The target is the phage head closure protein from Latilactobacillus.

Target sequence: MQKQVRYSPSDFNNVFWFGAFESKVNPNTGVSVSTFSKKEKMHYKAQRKTINQRYALVGTALENTSIIVIRHSKLSDLYQYLKIADKTYKIIDCSIDDSNNYMTYDFLTIKESKGVN

Starting minibinder sequence: MSEKTRKNLKVLEEILNDPDSSPLYLKEMGGDALYLAMVAGSEEDRQAYYRMYQQHMRRYRELIA

Predicted starting complex, target first:
Amino acid sequence: MQKQVRYSPSDFNNVFWFGAFESKVNPNTGVSVSTFSKKEKMHYKAQRKTINQRYALVGTALENTSIIVIRHSKLSDLYQYLKIADKTYKIIDCSIDDSNNYMTYDFLTIKESKGVN
Amino acid sequence: MSEKTRKNLKVLEEILNDPDSSPLYLKEMGGDALYLAMVAGSEEDRQAYYRMYQQHMRRYRELIA
């Protein structure tokens, strides 16, 4: 009998890229441009906040943040940014759900960002 | 096979066939497929997960060669 697992592969049906901003200098102008560089692709599950949770966060640093769930990965410690479609997010927090013996998950709290500085 | 298994295999197959999947991600998701085979509730589901594990690991080995 299979033990109840909190999530399974079918729950992670969306894609994102871990990555970083890299500064590149336009050789013709000398202007430095910060560009998101995609590094590692993973699947995720979007996690919804309740209305009460959203209300409790108004006016705090966590206002307008989103939560995504991924299969636990060392990559969560290596990257501070991720991209979903055409939008870039800063990873504010990473929390591990290790209540299962093998299938563990990372909860990433993210906030839309246009880049470092 | 169960509907849960079909849905799981669909996502695992998407990862397997995605040219952007990294060797690390293929190895990790291959390990998950093996685990799901070990706990599967039917022989049909066990074999399907085990085959998925083998495919992920084959691609992983090809990429790191």

Every structure and binding outcome described here was predicted by computation, and none was measured in an experiment.

The first mutant was N8G, in the binder's first helix. N8 lay against target P9 and hydrogen-bonded to target S8 and S10, including the S10 backbone. The mutant ranked worse than its parent, the best design so far, and was dropped. G8 only grazed P9 and S10. Glycine has no side chain to make those bonds and also tends to weaken helices, so either effect could have contributed.

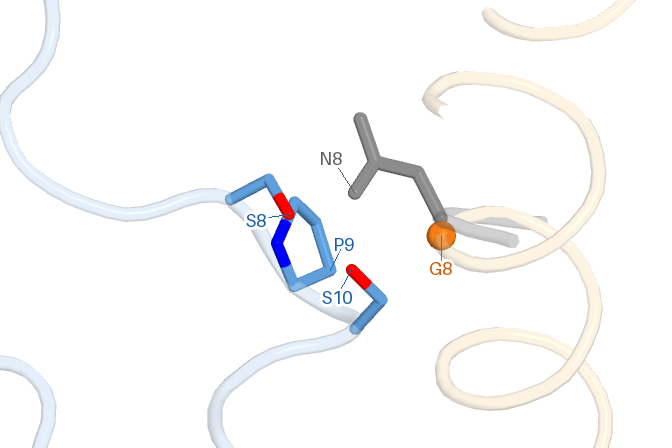
N8G beside target S8, P9 and S10, with the old side chain gray, the new one orange and target residues blue. The close-ups each come from a single predicted structure, whose polar contacts are dashed; the description keeps to bonds found in a majority of the models.

D18E lengthened an acidic loop residue that rested against target K41 and formed a salt bridge with it. This mutant ranked worse. E18 kept both interactions and added a hydrogen bond to target H43, so the contacts alone did not explain the result. The longer, more flexible side chain may have been costlier to hold in place.

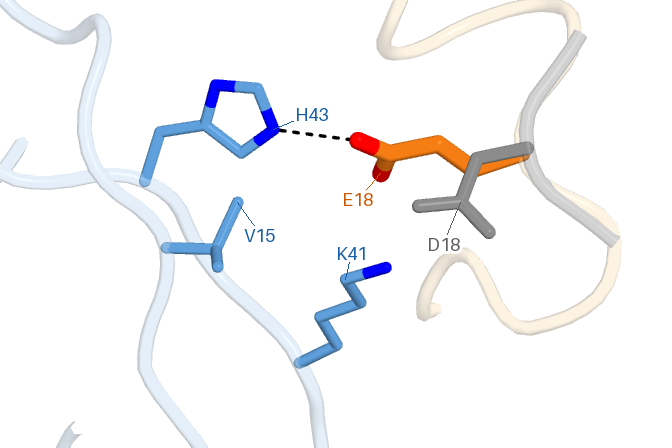
D18E with target V15, K41 and H43.

N8D replaced the amide facing target S8, P9 and S10 with a carboxylate of similar size. It was predicted to stabilize the complex and became the parent. D8 preserved the contacts of N8, while binder M29 came to rest on P9. A charged oxygen probably accepted hydrogen bonds more strongly from the serine hydroxyls and the backbone NH at the start of this short target helix.

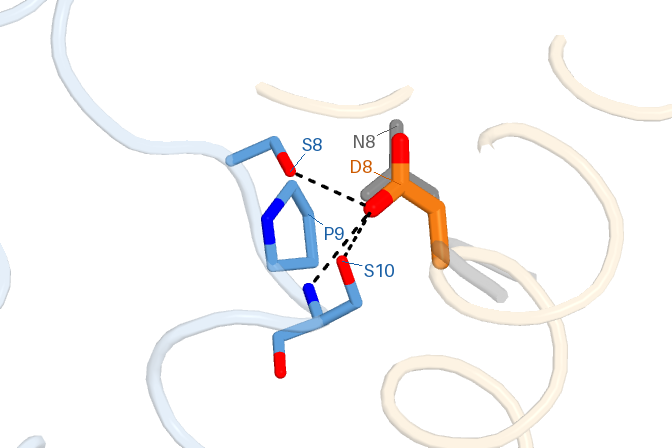
N8D with target S8, P9 and S10.

V11F put an aromatic ring in the first helix, where valine had nestled against target P9 and S10. The mutant ranked far worse. F11 reached target P9, F12 and H43, but binder D8 lost its hydrogen bonds to S8 and S10. The ring had likely pushed the helix out of position, at a cost that new contacts elsewhere could not repay.

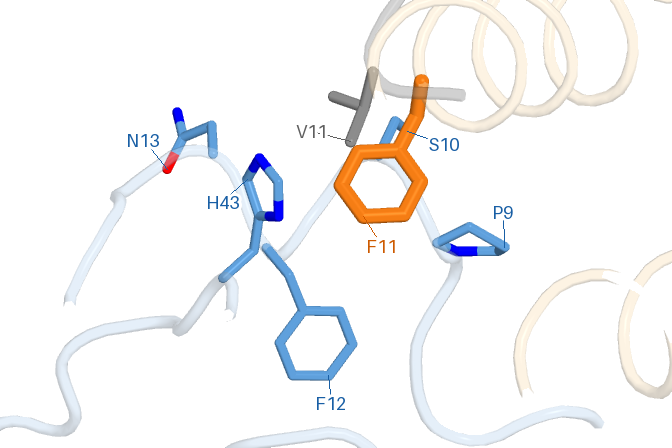
V11F with target P9, S10, F12, N13 and H43.

D18F exchanged the loop aspartate paired with target K41 for a large, uncharged side chain. It was predicted to destabilize the complex severely. No reliable binding arrangement emerged, so new contacts could not be assigned. Phenylalanine cannot form the salt bridge, and together with D18E this suggested that both charge and short reach mattered here.

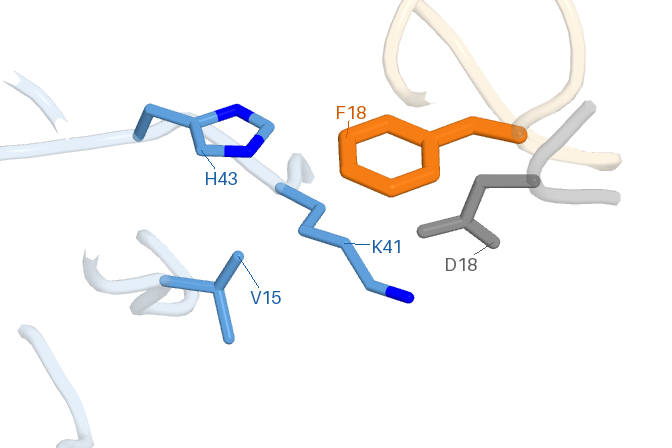
D18F with target V15, K41 and H43.

V39I added a methylene group in the second helix, where valine touched target Q2. This mutant ranked better and became the parent, now carrying N8D+V39I. I39 only brushed target Q2, K3 and V5, and such faint contacts offered no clear explanation for the gain.

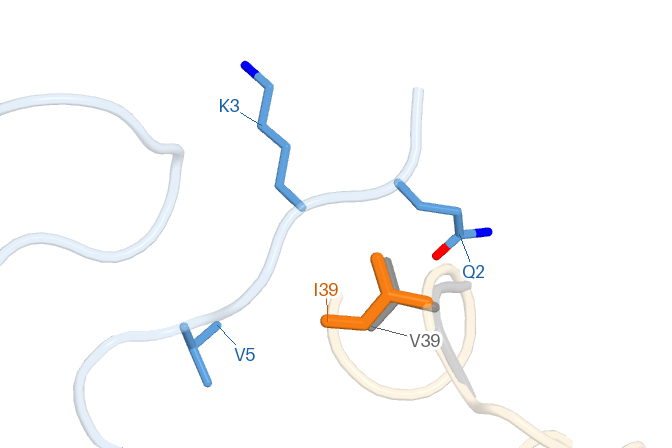
V39I with target Q2, K3 and V5.

L36R introduced a charge into the second helix, at a leucine lying against target P9 and M103. The prediction was a less stable complex. R36 instead touched target S8 and hydrogen-bonded to the backbone of target Y7, while binder Y35 lost contact with target Y102. The new polar bond was apparently a poor trade for covering a hydrophobic patch.

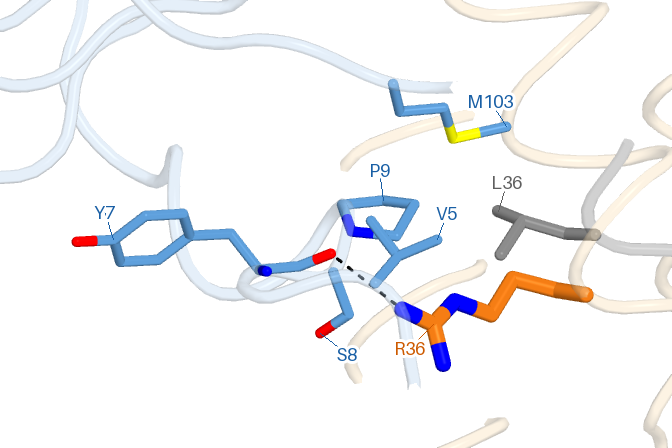
L36R with target V5, Y7, S8, P9 and M103.

Q55R altered a residue in the third helix that had no consistent contact with the target. The ranking was essentially unchanged, and the parent was retained. R55 also stayed clear of the target, which probably left its charge with little to influence.

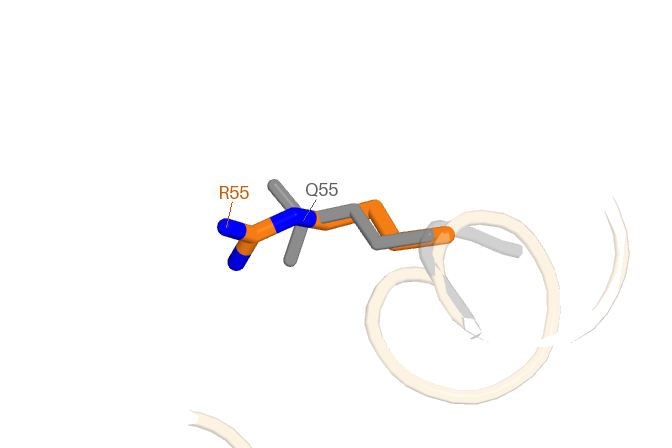
Q55R, with no target residue near enough to draw.

E13D shortened an acidic side chain in the first helix that made no lasting target contact. The mutant ranked level with the parent and was not kept. D13 found no partner on the target either, suggesting that a position can be tolerant even on a helix central to the interface.

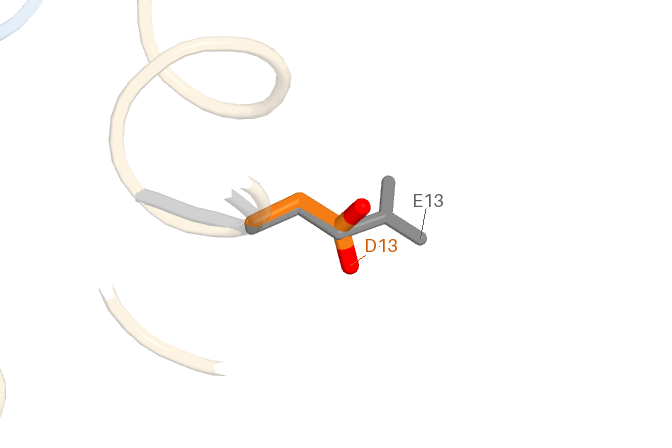
E13D, with no target residue within drawing range.

D8E extended the aspartate that touched target P9 and hydrogen-bonded to target S8 and S10. A large destabilization of the complex was predicted. E8 kept the hydrogen bonds but leaned on S10 instead of P9, and binder L36 lost target M103. The extra length likely forced a shift in the surrounding packing, so charge seemed to help here only at the right reach.

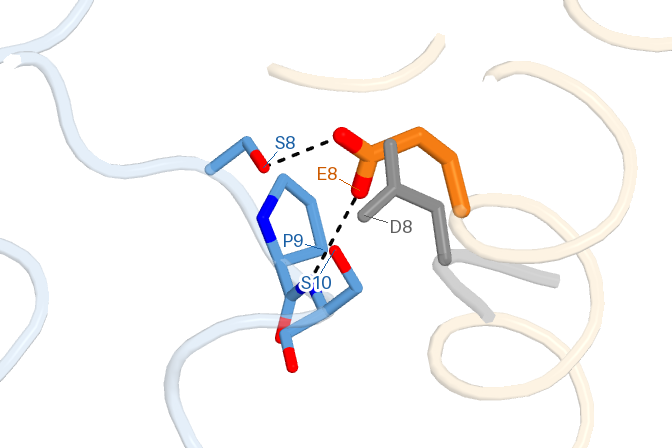
D8E with target S8, P9 and S10.

D32R reversed a charge in the second helix, where aspartate formed a salt bridge with target R71 and touched target M103. This mutant ranked far worse, and its placement on the target could not be modelled with confidence. Putting another positive charge beside R71 plausibly turned attraction into repulsion.

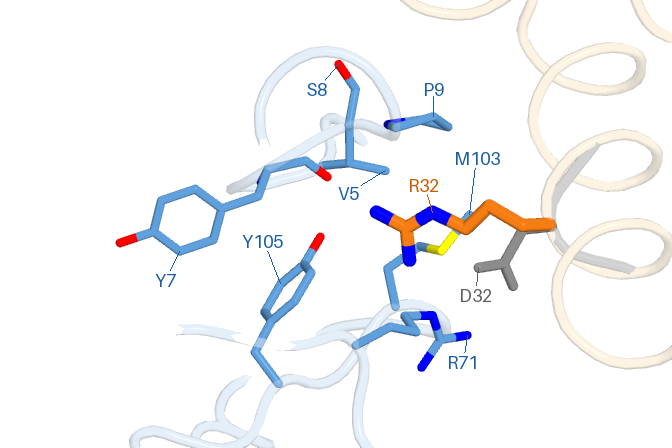
D32R laid onto the parent's pose, with target V5, Y7, S8, P9, R71, M103 and Y105.

I39S placed a small polar residue where isoleucine had skimmed target Q2, K3 and V5. Predicted stability stayed about the same, and I39 was retained. S39 made no persistent target contact. Since serine did about as well as isoleucine, the earlier gain from V39I was unlikely to have come from hydrophobic contact with the target.

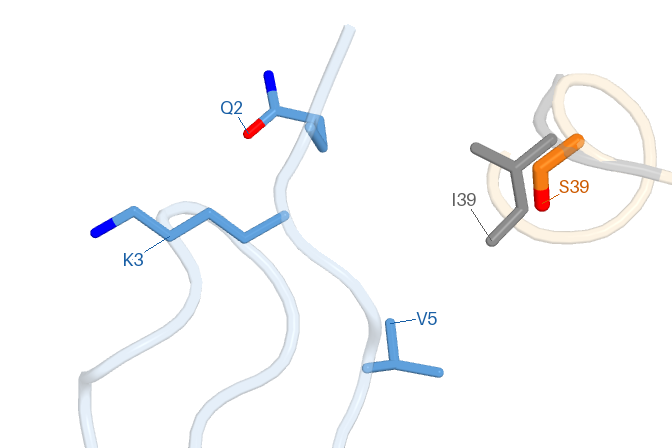
I39S with target Q2, K3 and V5.

L12V trimmed a first-helix leucine that sat against target P9. It ranked worse than the parent. V12 still touched P9, but binder M29 no longer did, and binder E28 picked up contact with target S73. The shorter side chain, which is also less suited to helices, may have loosened the hydrophobic cluster around the proline.

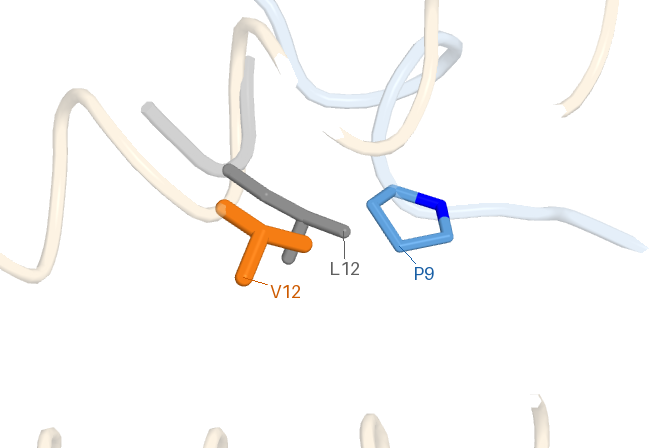
L12V with target P9.

Y25F removed the hydroxyl from a second-helix tyrosine that lay against target M42 and hydrogen-bonded to the backbone of target H43. The complex was predicted to be much less stable. F25 touched M42 and H43 but could not make the hydrogen bond, and binder D18 no longer rested against target K41. The hydroxyl had probably anchored the binder to this target strand, a job the ring alone could not do.

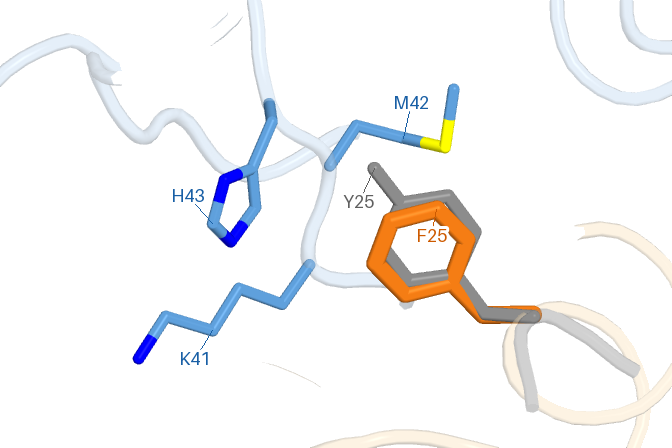
Y25F with target K41, M42 and H43.

D32Y substituted an aromatic residue for the aspartate that touched target M103 and paired with target R71. The mutant ranked about the same as the parent and was not carried forward. Y32 spread across target S8, P9, F12, R71, M103 and Y105, hydrogen-bonding to Y105 and to the backbones of target Y7 and S8. These gains may have offset the loss of the salt bridge, along with binder M29's contact with P9 and binder L36's with M103. Tyrosine's tolerance here suggested that D32R had suffered more from charge than from bulk.

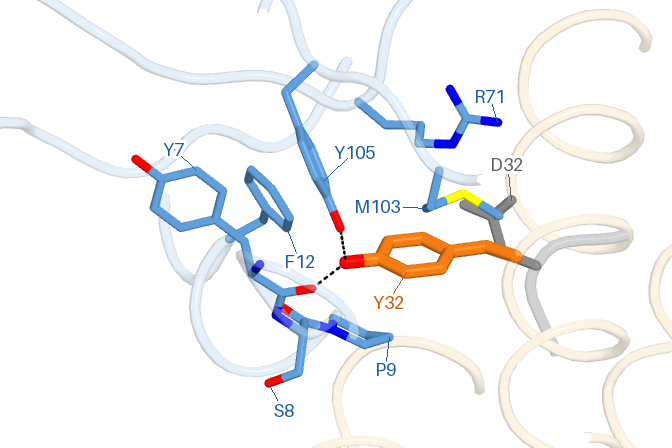
D32Y with target Y7, S8, P9, F12, R71, M103 and Y105.

E14H changed a first-helix glutamate that made only glancing contact with target H43. This mutant ranked worse. H14 had no stable contact with the target, and so small a change at the interface did not account for the outcome. Losing a negative charge or a helix-favoring residue might have played a part.

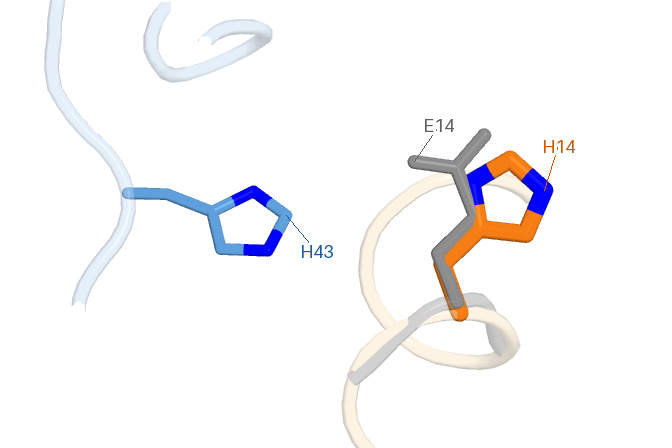
E14H with target H43.

The best design overall was N8D+V39I, which ranked far better than the starting binder and had a confidently predicted interface.

Final sequence: MSEKTRKDLKVLEEILNDPDSSPLYLKEMGGDALYLAMIAGSEEDRQAYYRMYQQHMRRYRELIA

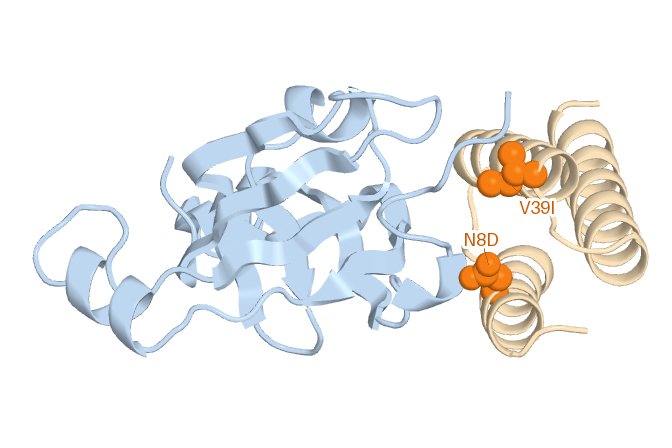
The final complex, with the target pale blue, the binder pale orange and the side chains that differ from the start as orange spheres.

The predictions favored a binder that fitted closely around target P9 and held nearby polar groups at the right distance. Binder position 8 did best with aspartate, a short hydrogen-bond acceptor for target S8 and S10. Around P9, binder V11, L12, M29 and L36 formed a hydrophobic cluster, which L36 and Y35 extended to target M103, and Y35 to target V5 and Y102. Valine was preferred to a ring at position 11, leucine to valine at 12, and leucine to arginine at 36.

Along the target strand, the predictions favored tyrosine at binder position 25, with its hydroxyl bonded to the H43 backbone, and aspartate at 18, paired with K41. Binder I15, D20 and S22 contacted target H43, W17 and E40, respectively, but were never mutated. Facing target R71, position 32 accepted either aspartate or tyrosine. Isoleucine or serine at 39 and glutamate at 14 were favored for unclear reasons, while the mutations at 13 and 55 made little difference.

The changes to avoid, on these predictions, were lengthening the aspartates at binder positions 8 and 18, crowding position 11, removing the polar groups at 8, 18 or 25, and placing a positive charge at 32 or 36. Extra contacts were no guarantee of a better rank, especially when they displaced existing ones.